Mutating a minibinder against a transglutaminase-like cysteine peptidase

The surface covered by the binder, on a transglutaminase-like cysteine peptidase from Hyphomicrobiales, consisted mainly of a largely nonpolar loop running into a helix, together with several neighboring strands and their connecting loops. The 67-residue binder met it with three helices and two loops.

Target sequence: MQKLVALFAIALIAAGCSQSTTPGSSMTTVGYAFAPPAANTFCARQPGLCSTAGKTAVMALTDERMNDLKQVNASVNRRISQRNDAVTASGSDNWRLPTTVGDCEDIAILKKSELRKRGWPASTLLLTVAHYRGAGHTVLTVRTDKGDLILDNLTGSVRNWKSTPYRYFARQSQFETGRWSRIGV

Starting binder sequence: QDDDDYAQSPEYQRLYRRFMRHFRRWLRRNPRFAAGGYSSDEAFFEFMEANPRYYGYDYEELDALLA

A model of the two together, with the target as the first chain:
Amino acid sequence: MQKLVALFAIALIAAGCSQSTTPGSSMTTVGYAFAPPAANTFCARQPGLCSTAGKTAVMALTDERMNDLKQVNASVNRRISQRNDAVTASGSDNWRLPTTVGDCEDIAILKKSELRKRGWPASTLLLTVAHYRGAGHTVLTVRTDKGDLILDNLTGSVRNWKSTPYRYFARQSQFETGRWSRIGV
Amino acid sequence: QDDDDYAQSPEYQRLYRRFMRHFRRWLRRNPRFAAGGYSSDEAFFEFMEANPRYYGYDYEELDALLA
């Protein structure tokens, strides 16, 4: 016996948003960071290559656009010889467009430049700094409707940021040229 | 231009110079970097890990911190 008053907690199955990304497939940011010193100098010299301006939050990742990423990553990785010399990293002072030799940041800059020439908005192409095996590492983060993808001089694979072995630190702030954002865990 | 580059503003440049004085002082006090073998980016990241108060804030808080 007795007294029922069951109220339906109508749990609403809110229709999810569309399908576009899995949880955690995009980086989160948690405030600002100072630019790495060489990045600050580079942006003063090459404002066009440093830009993150525009209105596009993510690029629609069509097969053509995925081919852009794969071709640019592989082509630049083949064309630019990396000098892996920590002693010359005092030349950290020189983020630049490379011609035949460069370090990880130079390679990331060239990839950004080449994707811009393919019509990728600057706001979707964010230079990114991380730690790897006790050293600083620079990659290019590409913002897409399928998540944040990494173009990396250490591999020909275009990976989601979560599938990389890096501990991310900061990236260029989207839409805010000259600012950098701290990447959340 | 409409692409307002915050890094070129006089206010940011002043703030960044003060920040860099803190970083260079820390470098001089850390013998690991006097011997070479580190990139400036690596030294910068190590500095930031040791001094996390320099990021994650708005610039008004950073200006006070760097005074």

All structures, and the effect of every mutation, were computed rather than measured.

The first design changed binder Tyr16 to Met in helix 1 and Met48 to Trp in helix 2, and it ranked lower than the start. Tyr16 had rested against target Phe34 and Asn40 and hydrogen-bonded to the backbone of Ala35, while Met48 had touched target Phe169. The mutant could not be placed reliably, so there were no new contacts to interpret, and neither mutation could be blamed alone.

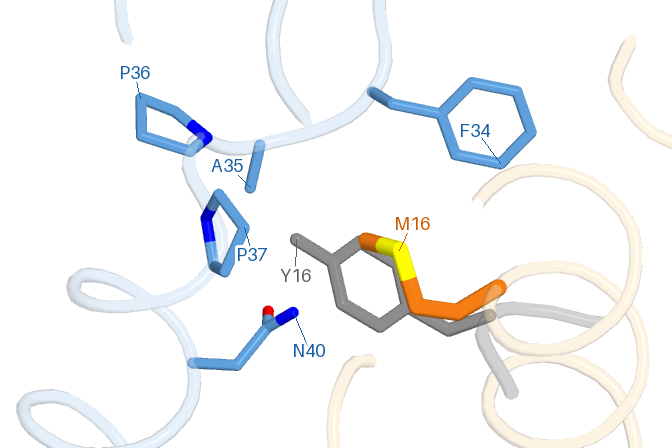
Binder Tyr16 to Met near target Phe34, Ala35 and Asn40, with the old side chain gray, the new one orange and target residues blue. Dashes in these pictures mark polar contacts in a single prediction; the description keeps to bonds found in a majority of the models.

Phe45 to Leu, in helix 2, improved predicted binding and was carried forward. The ring had contacted target Val129, His131, Gly136 and Phe169, whereas leucine lay against Ala130, His131 and Phe169. A smaller side chain that was still hydrophobic may have fitted these strands more comfortably.

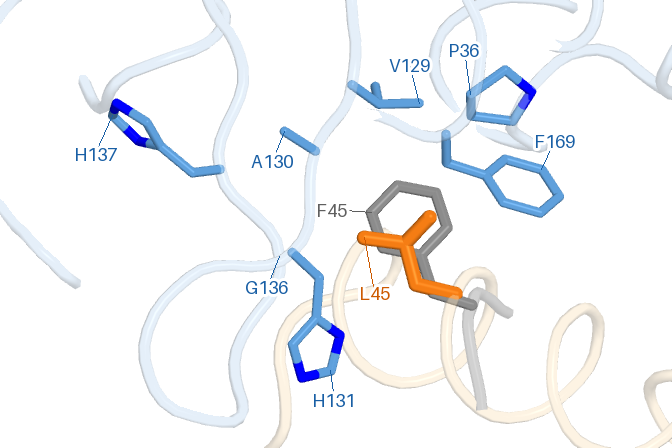
Binder Phe45 to Leu, with target Val129, Ala130, His131 and Phe169.

Next door, Phe44 to Asn came out far behind the best design so far in the prediction. Phenylalanine had covered target Ala35, Pro36 and Pro37, and without it the binder had no dependable modelled position. A small polar amide was probably a poor partner for this nonpolar stretch.

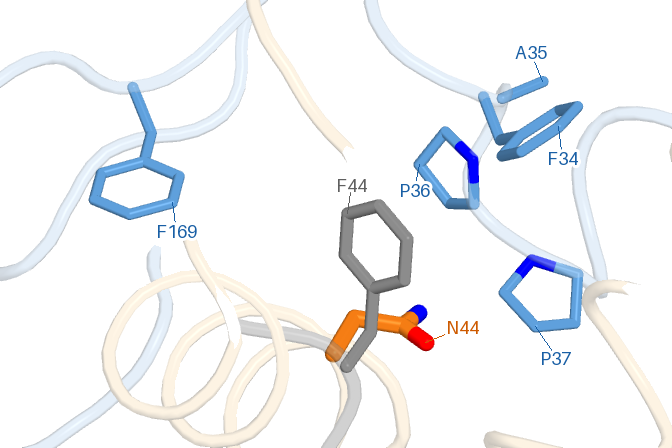
Binder Phe44 to Asn, with target Ala35, Pro36 and Pro37.

Changing Leu45 to Val reduced predicted binding, so leucine stayed. Valine still reached target His131, but no longer Ala130 or Phe169. Since leucine had also outranked phenylalanine, the site appeared to prefer a hydrophobic side chain of intermediate size.

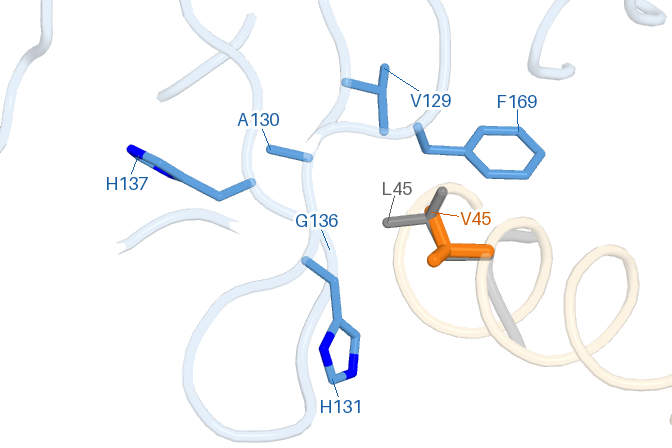
Binder Leu45 to Val, with target Ala130, His131 and Phe169.

In the binder's N-terminal loop, Tyr6 to Ile left predicted binding essentially unchanged and was not kept. Both residues leaned on target Arg179 and formed a main-chain hydrogen bond with Thr177, so neither contact seemed to require an aromatic ring.

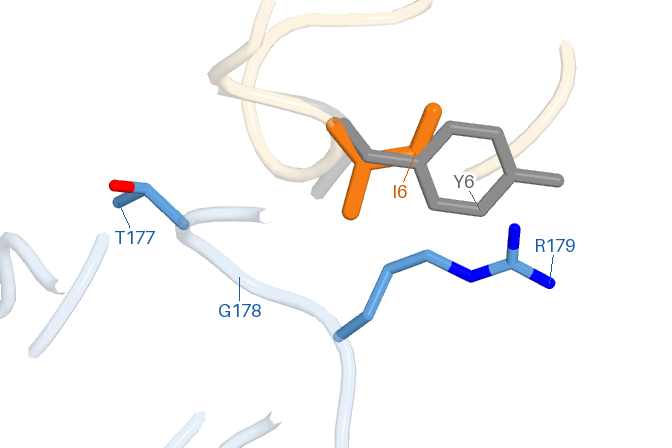
Binder Tyr6 to Ile, with target Thr177, Gly178 and Arg179.

A large predicted loss followed from Met48 to Leu. Leucine touched target Phe169 just as methionine had, while binder Phe44 gained contact with target Phe34 and binder Tyr16 lost its packing against target Ala35. The flexible, unbranched methionine may have fitted better, but these contacts did not explain the size of the loss.

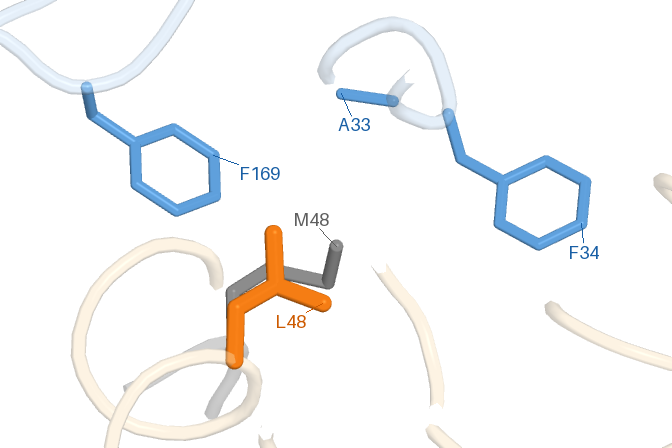
Binder Met48 to Leu, with target Ala33, Phe34 and Phe169.

With Tyr6 to Asp, the design ranked about level with the best design so far, and tyrosine again stayed. Aspartate only grazed target Thr177 and Arg179, without the earlier main-chain bond. New contacts from binder Asp5 and Tyr12 to target Arg179 may have compensated.

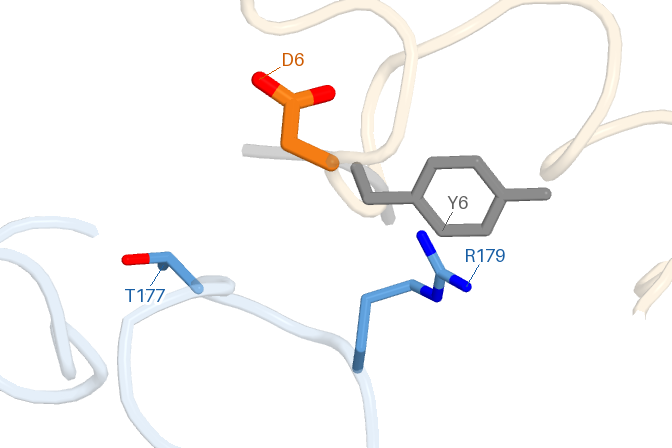
Binder Tyr6 to Asp, with target Thr177 and Arg179.

The next design combined Glu49 to Asp in helix 2 with Tyr57 to Gly in the following loop, and it came out ahead in the prediction. The shorter acid preserved the salt bridge to target Arg167 and added a hydrogen bond to His131. Glycine gave up tyrosine's contact with target Val30 and made no consistent replacement in this structure. Both mutations were carried forward, although their contributions could not be separated.

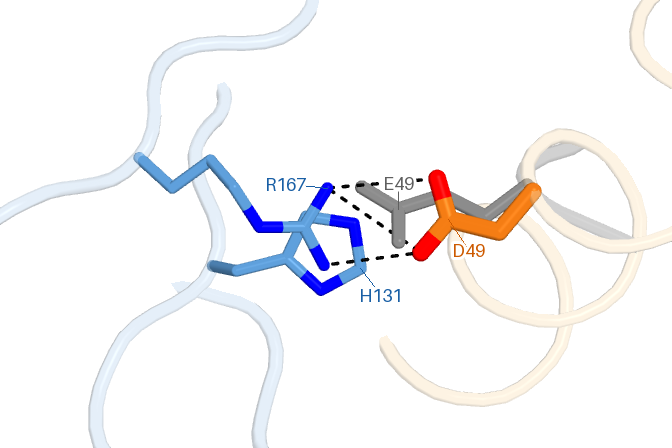
Binder Glu49 to Asp, with target His131 and Arg167.

Leu15 to Ile, in helix 1, brought a predicted gain and became part of the best design so far. Either isomer touched target Phe34, but Tyr59 in binder helix 3 now settled against target Ala33 and Phe34 and hydrogen-bonded to the Ala33 backbone. Moving the side chain's branch point may thus have acted indirectly, by adjusting how the helices gathered around the target loop.

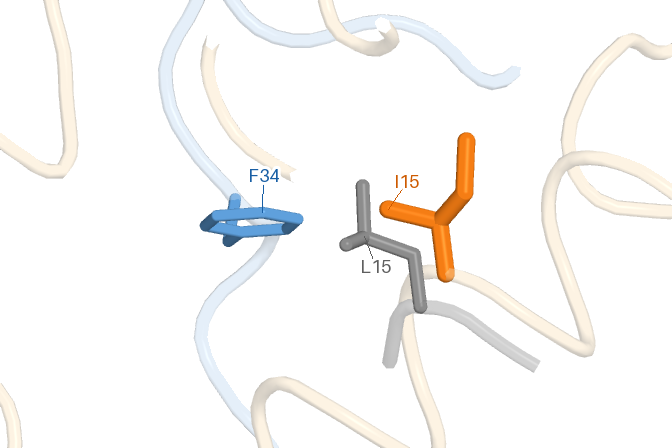
Binder Leu15 to Ile, with target Phe34.

Changing Asp41 to Leu in helix 2 lowered the ranking. Aspartate had sat near the like charge of target Glu105, but it had also hydrogen-bonded to Thr138. Leucine instead contacted target Pro36, Val129, Gly136 and His137, while binder Asp5 and Tyr6 lost contacts with target Thr177, and binder Leu45 with target Ala130. These losses apparently outweighed any relief of charge repulsion.

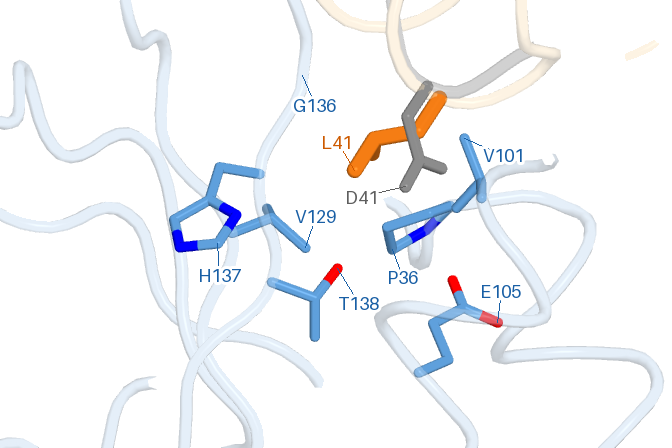
Binder Asp41 to Leu, with target Pro36, Glu105, Val129 and Thr138.

Tyr55 to Gln, in the loop after helix 2, greatly reduced predicted binding. Glutamine retained contact with target Phe169 and Arg182, adding a backbone hydrogen bond to the latter, but no longer touched Ala33. Hydrogen bonds from binder Asp49, Gly56 and Tyr59 also disappeared, suggesting that the rigid ring had braced its surroundings.

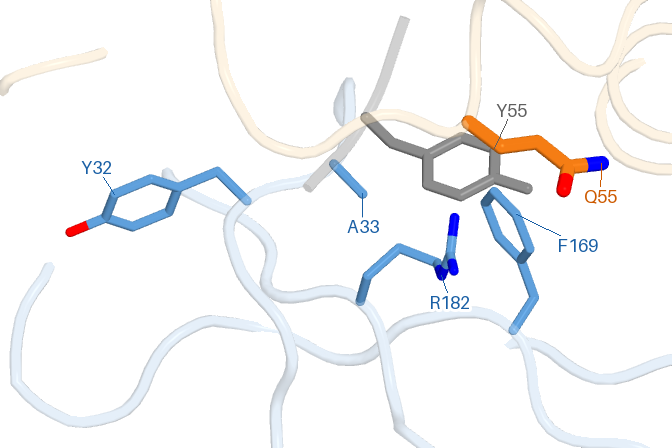
Binder Tyr55 to Gln, with target Ala33, Phe169 and Arg182.

The design carrying Tyr59 to Glu ranked far lower. Tyrosine had nestled among target Tyr32, Ala33, Phe34 and Arg179, hydrogen-bonding to the backbones of Ala33 and Trp180. Glutamate made no lasting contact, probably because a flexible, charged side chain could not replace a broad ring bridging two target segments.

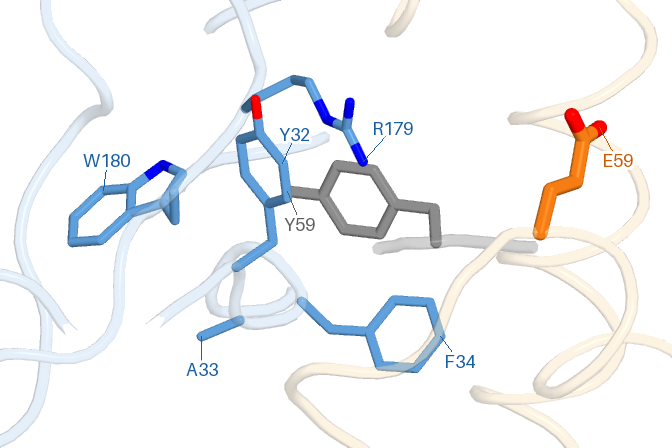
Binder Tyr59 to Glu, with target Tyr32, Ala33, Phe34, Arg179 and Trp180.

In helix 2, Glu42 to Ser produced a large predicted loss. Glutamate had lain against target Ala135, and serine exchanged that contact for a hydrogen bond to the Gly136 backbone. A new hydrogen bond need not help, since its partners must give up bonds to water, but the exchange did not clearly account for so large an effect.

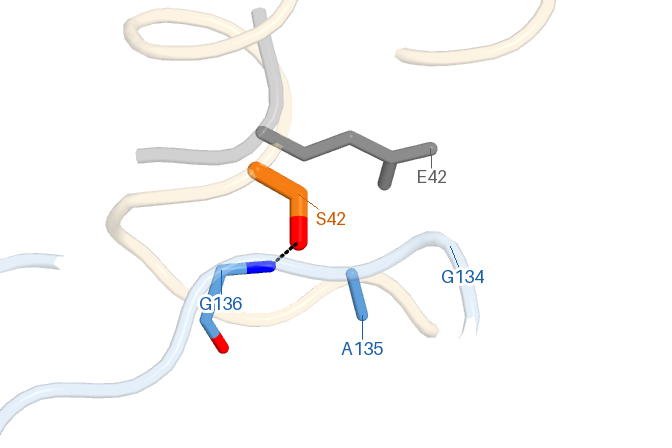
Binder Glu42 to Ser, with target Gly134, Ala135 and Gly136.

Asp5 to Ala, in the N-terminal loop, fell far behind in the prediction. Aspartate had touched target Thr177, whereas alanine found no stable partner. Binder Tyr6 also lost its main-chain bond to target Thr177, so aspartate may have helped to position the loop.

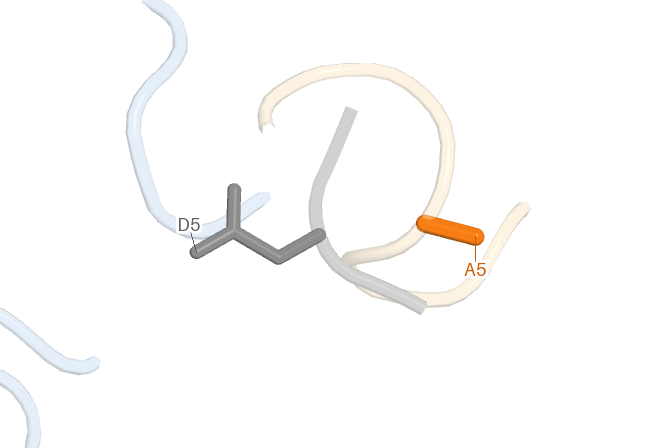
Binder Asp5 to Ala, with the old binder superimposed on the new pose.

Pairing Tyr12 to Met in helix 1 with Glu42 to Ser sharply reduced predicted binding. Tyrosine had only skimmed the target; methionine reached target Arg179, and serine again traded Ala135 for Gly136. The binder shifted, gaining contacts with target Ser90 and Gly91 while its N-terminal loop lost those with Thr177 and Arg179. Because the serine alone had already caused a large predicted loss, the methionine's effect remained uncertain.

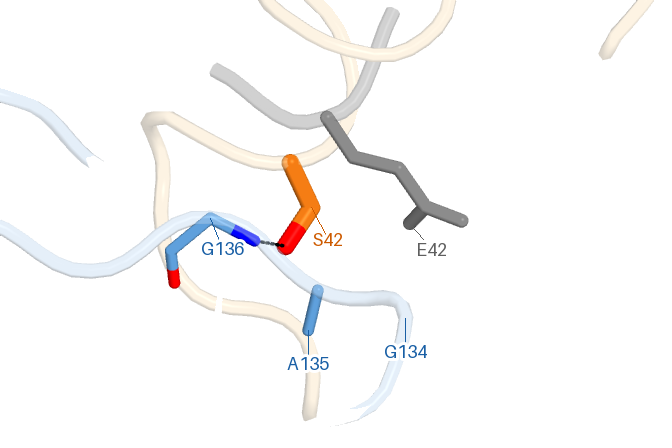
Binder Glu42 to Ser in the paired design, with target Ala135 and Gly136.

Changing Phe23 to Met in helix 1 put the design far lower in the ranking. The ring had rested on target Pro37, which methionine scarcely reached. Aromatic faces often pair well with proline rings, and hydrophobicity alone seemed insufficient here.

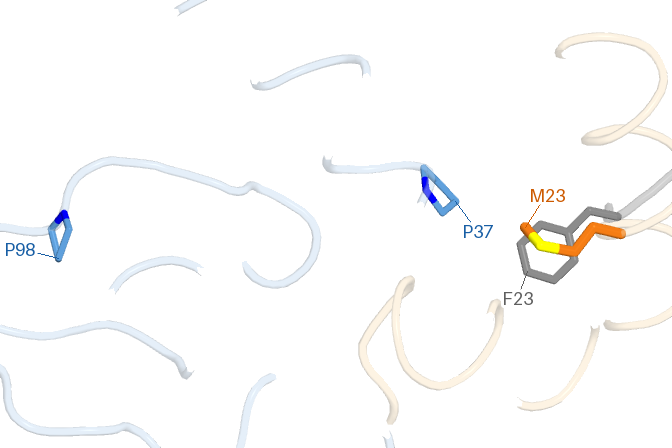
Binder Phe23 to Met, with target Pro37 and Pro98.

Gly56 to Ser, in the loop after helix 2, led to a steep predicted loss. Glycine had formed a main-chain hydrogen bond with target Tyr32; serine hardly met that residue, and binder Gly57 lost the bond it had by then formed there too. The loop may have depended on backbone angles that glycine adopts more readily than other residues.

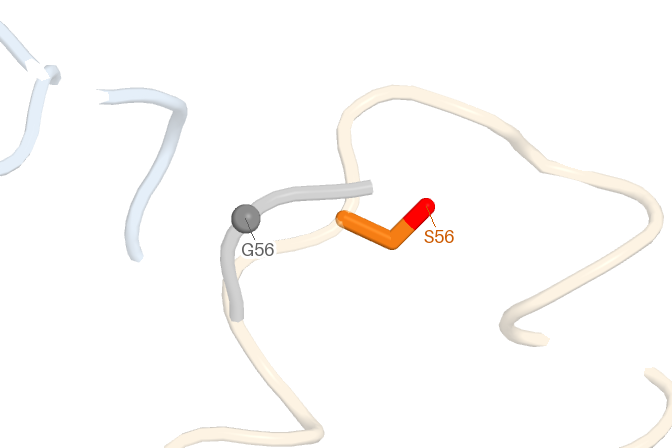
Binder Gly56 to Ser, with the old binder superimposed on the new pose.

With Tyr6 to Ala, predicted binding was greatly reduced. Alanine lost the main-chain bond to target Thr177 and only brushed Arg179, and the binder shifted. Aspartate had lost similar contacts without penalty, so these alone were no explanation. Isoleucine and aspartate had, however, been tried in an earlier binder, and tolerance may have depended on the surrounding sequence.

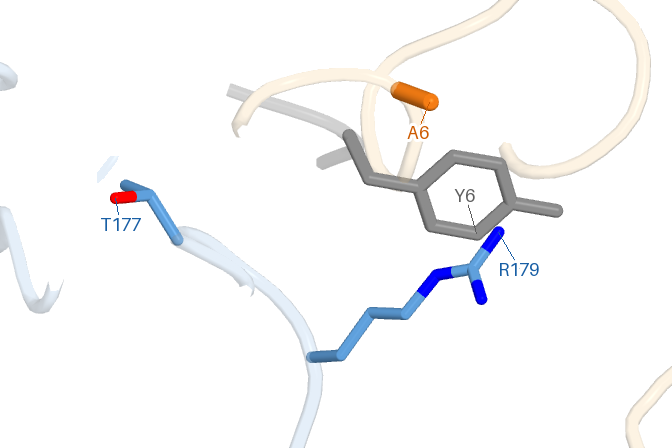
Binder Tyr6 to Ala, with target Thr177 and Arg179.

The best design overall carried Leu15 to Ile, Phe45 to Leu, Glu49 to Asp and Tyr57 to Gly. It ranked far higher than the start, and its interface was predicted with confidence.

Final binder sequence: QDDDDYAQSPEYQRIYRRFMRHFRRWLRRNPRFAAGGYSSDEAFLEFMDANPRYYGGDYEELDALLA

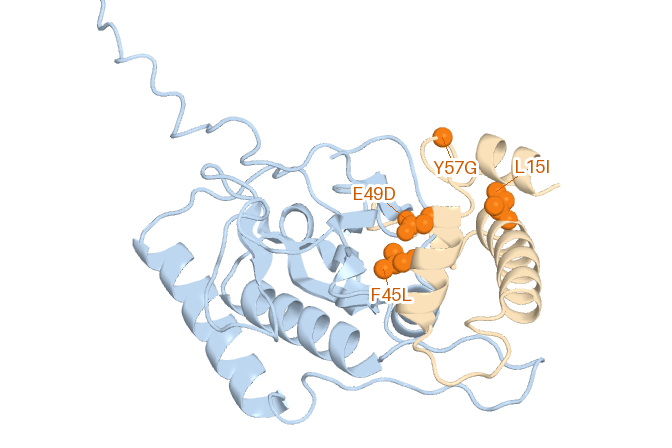
The final complex, with the target pale blue, the binder pale orange and side chains that differ from the start as orange spheres.

Against this target, the predictions favored a hydrophobic cradle for target Phe34, formed by binder Ile15, Tyr16, Phe19, Tyr59, Leu62 and Leu66, and aromatic rings at binder positions 23 and 44 against target Pro37. Around target Phe169 they favored particular binder shapes: leucine at 45, methionine at 48 and tyrosine at 55. The preferred polar contacts joined binder Asp49 to target His131 and Arg167, binder Tyr59 to the target backbone, and the main chain of binder Gly56 and Gly57 to target Tyr32, although Asp49 and Gly57 were only tested together.

The predictions disfavored polar replacements for the rings at binder positions 44, 55 and 59, serine at 56 and alanine at 6. They also favored keeping the acids at 5, 41 and 42 over the substitutes tried, even where a substitute removed a like charge or offered a new hydrogen bond.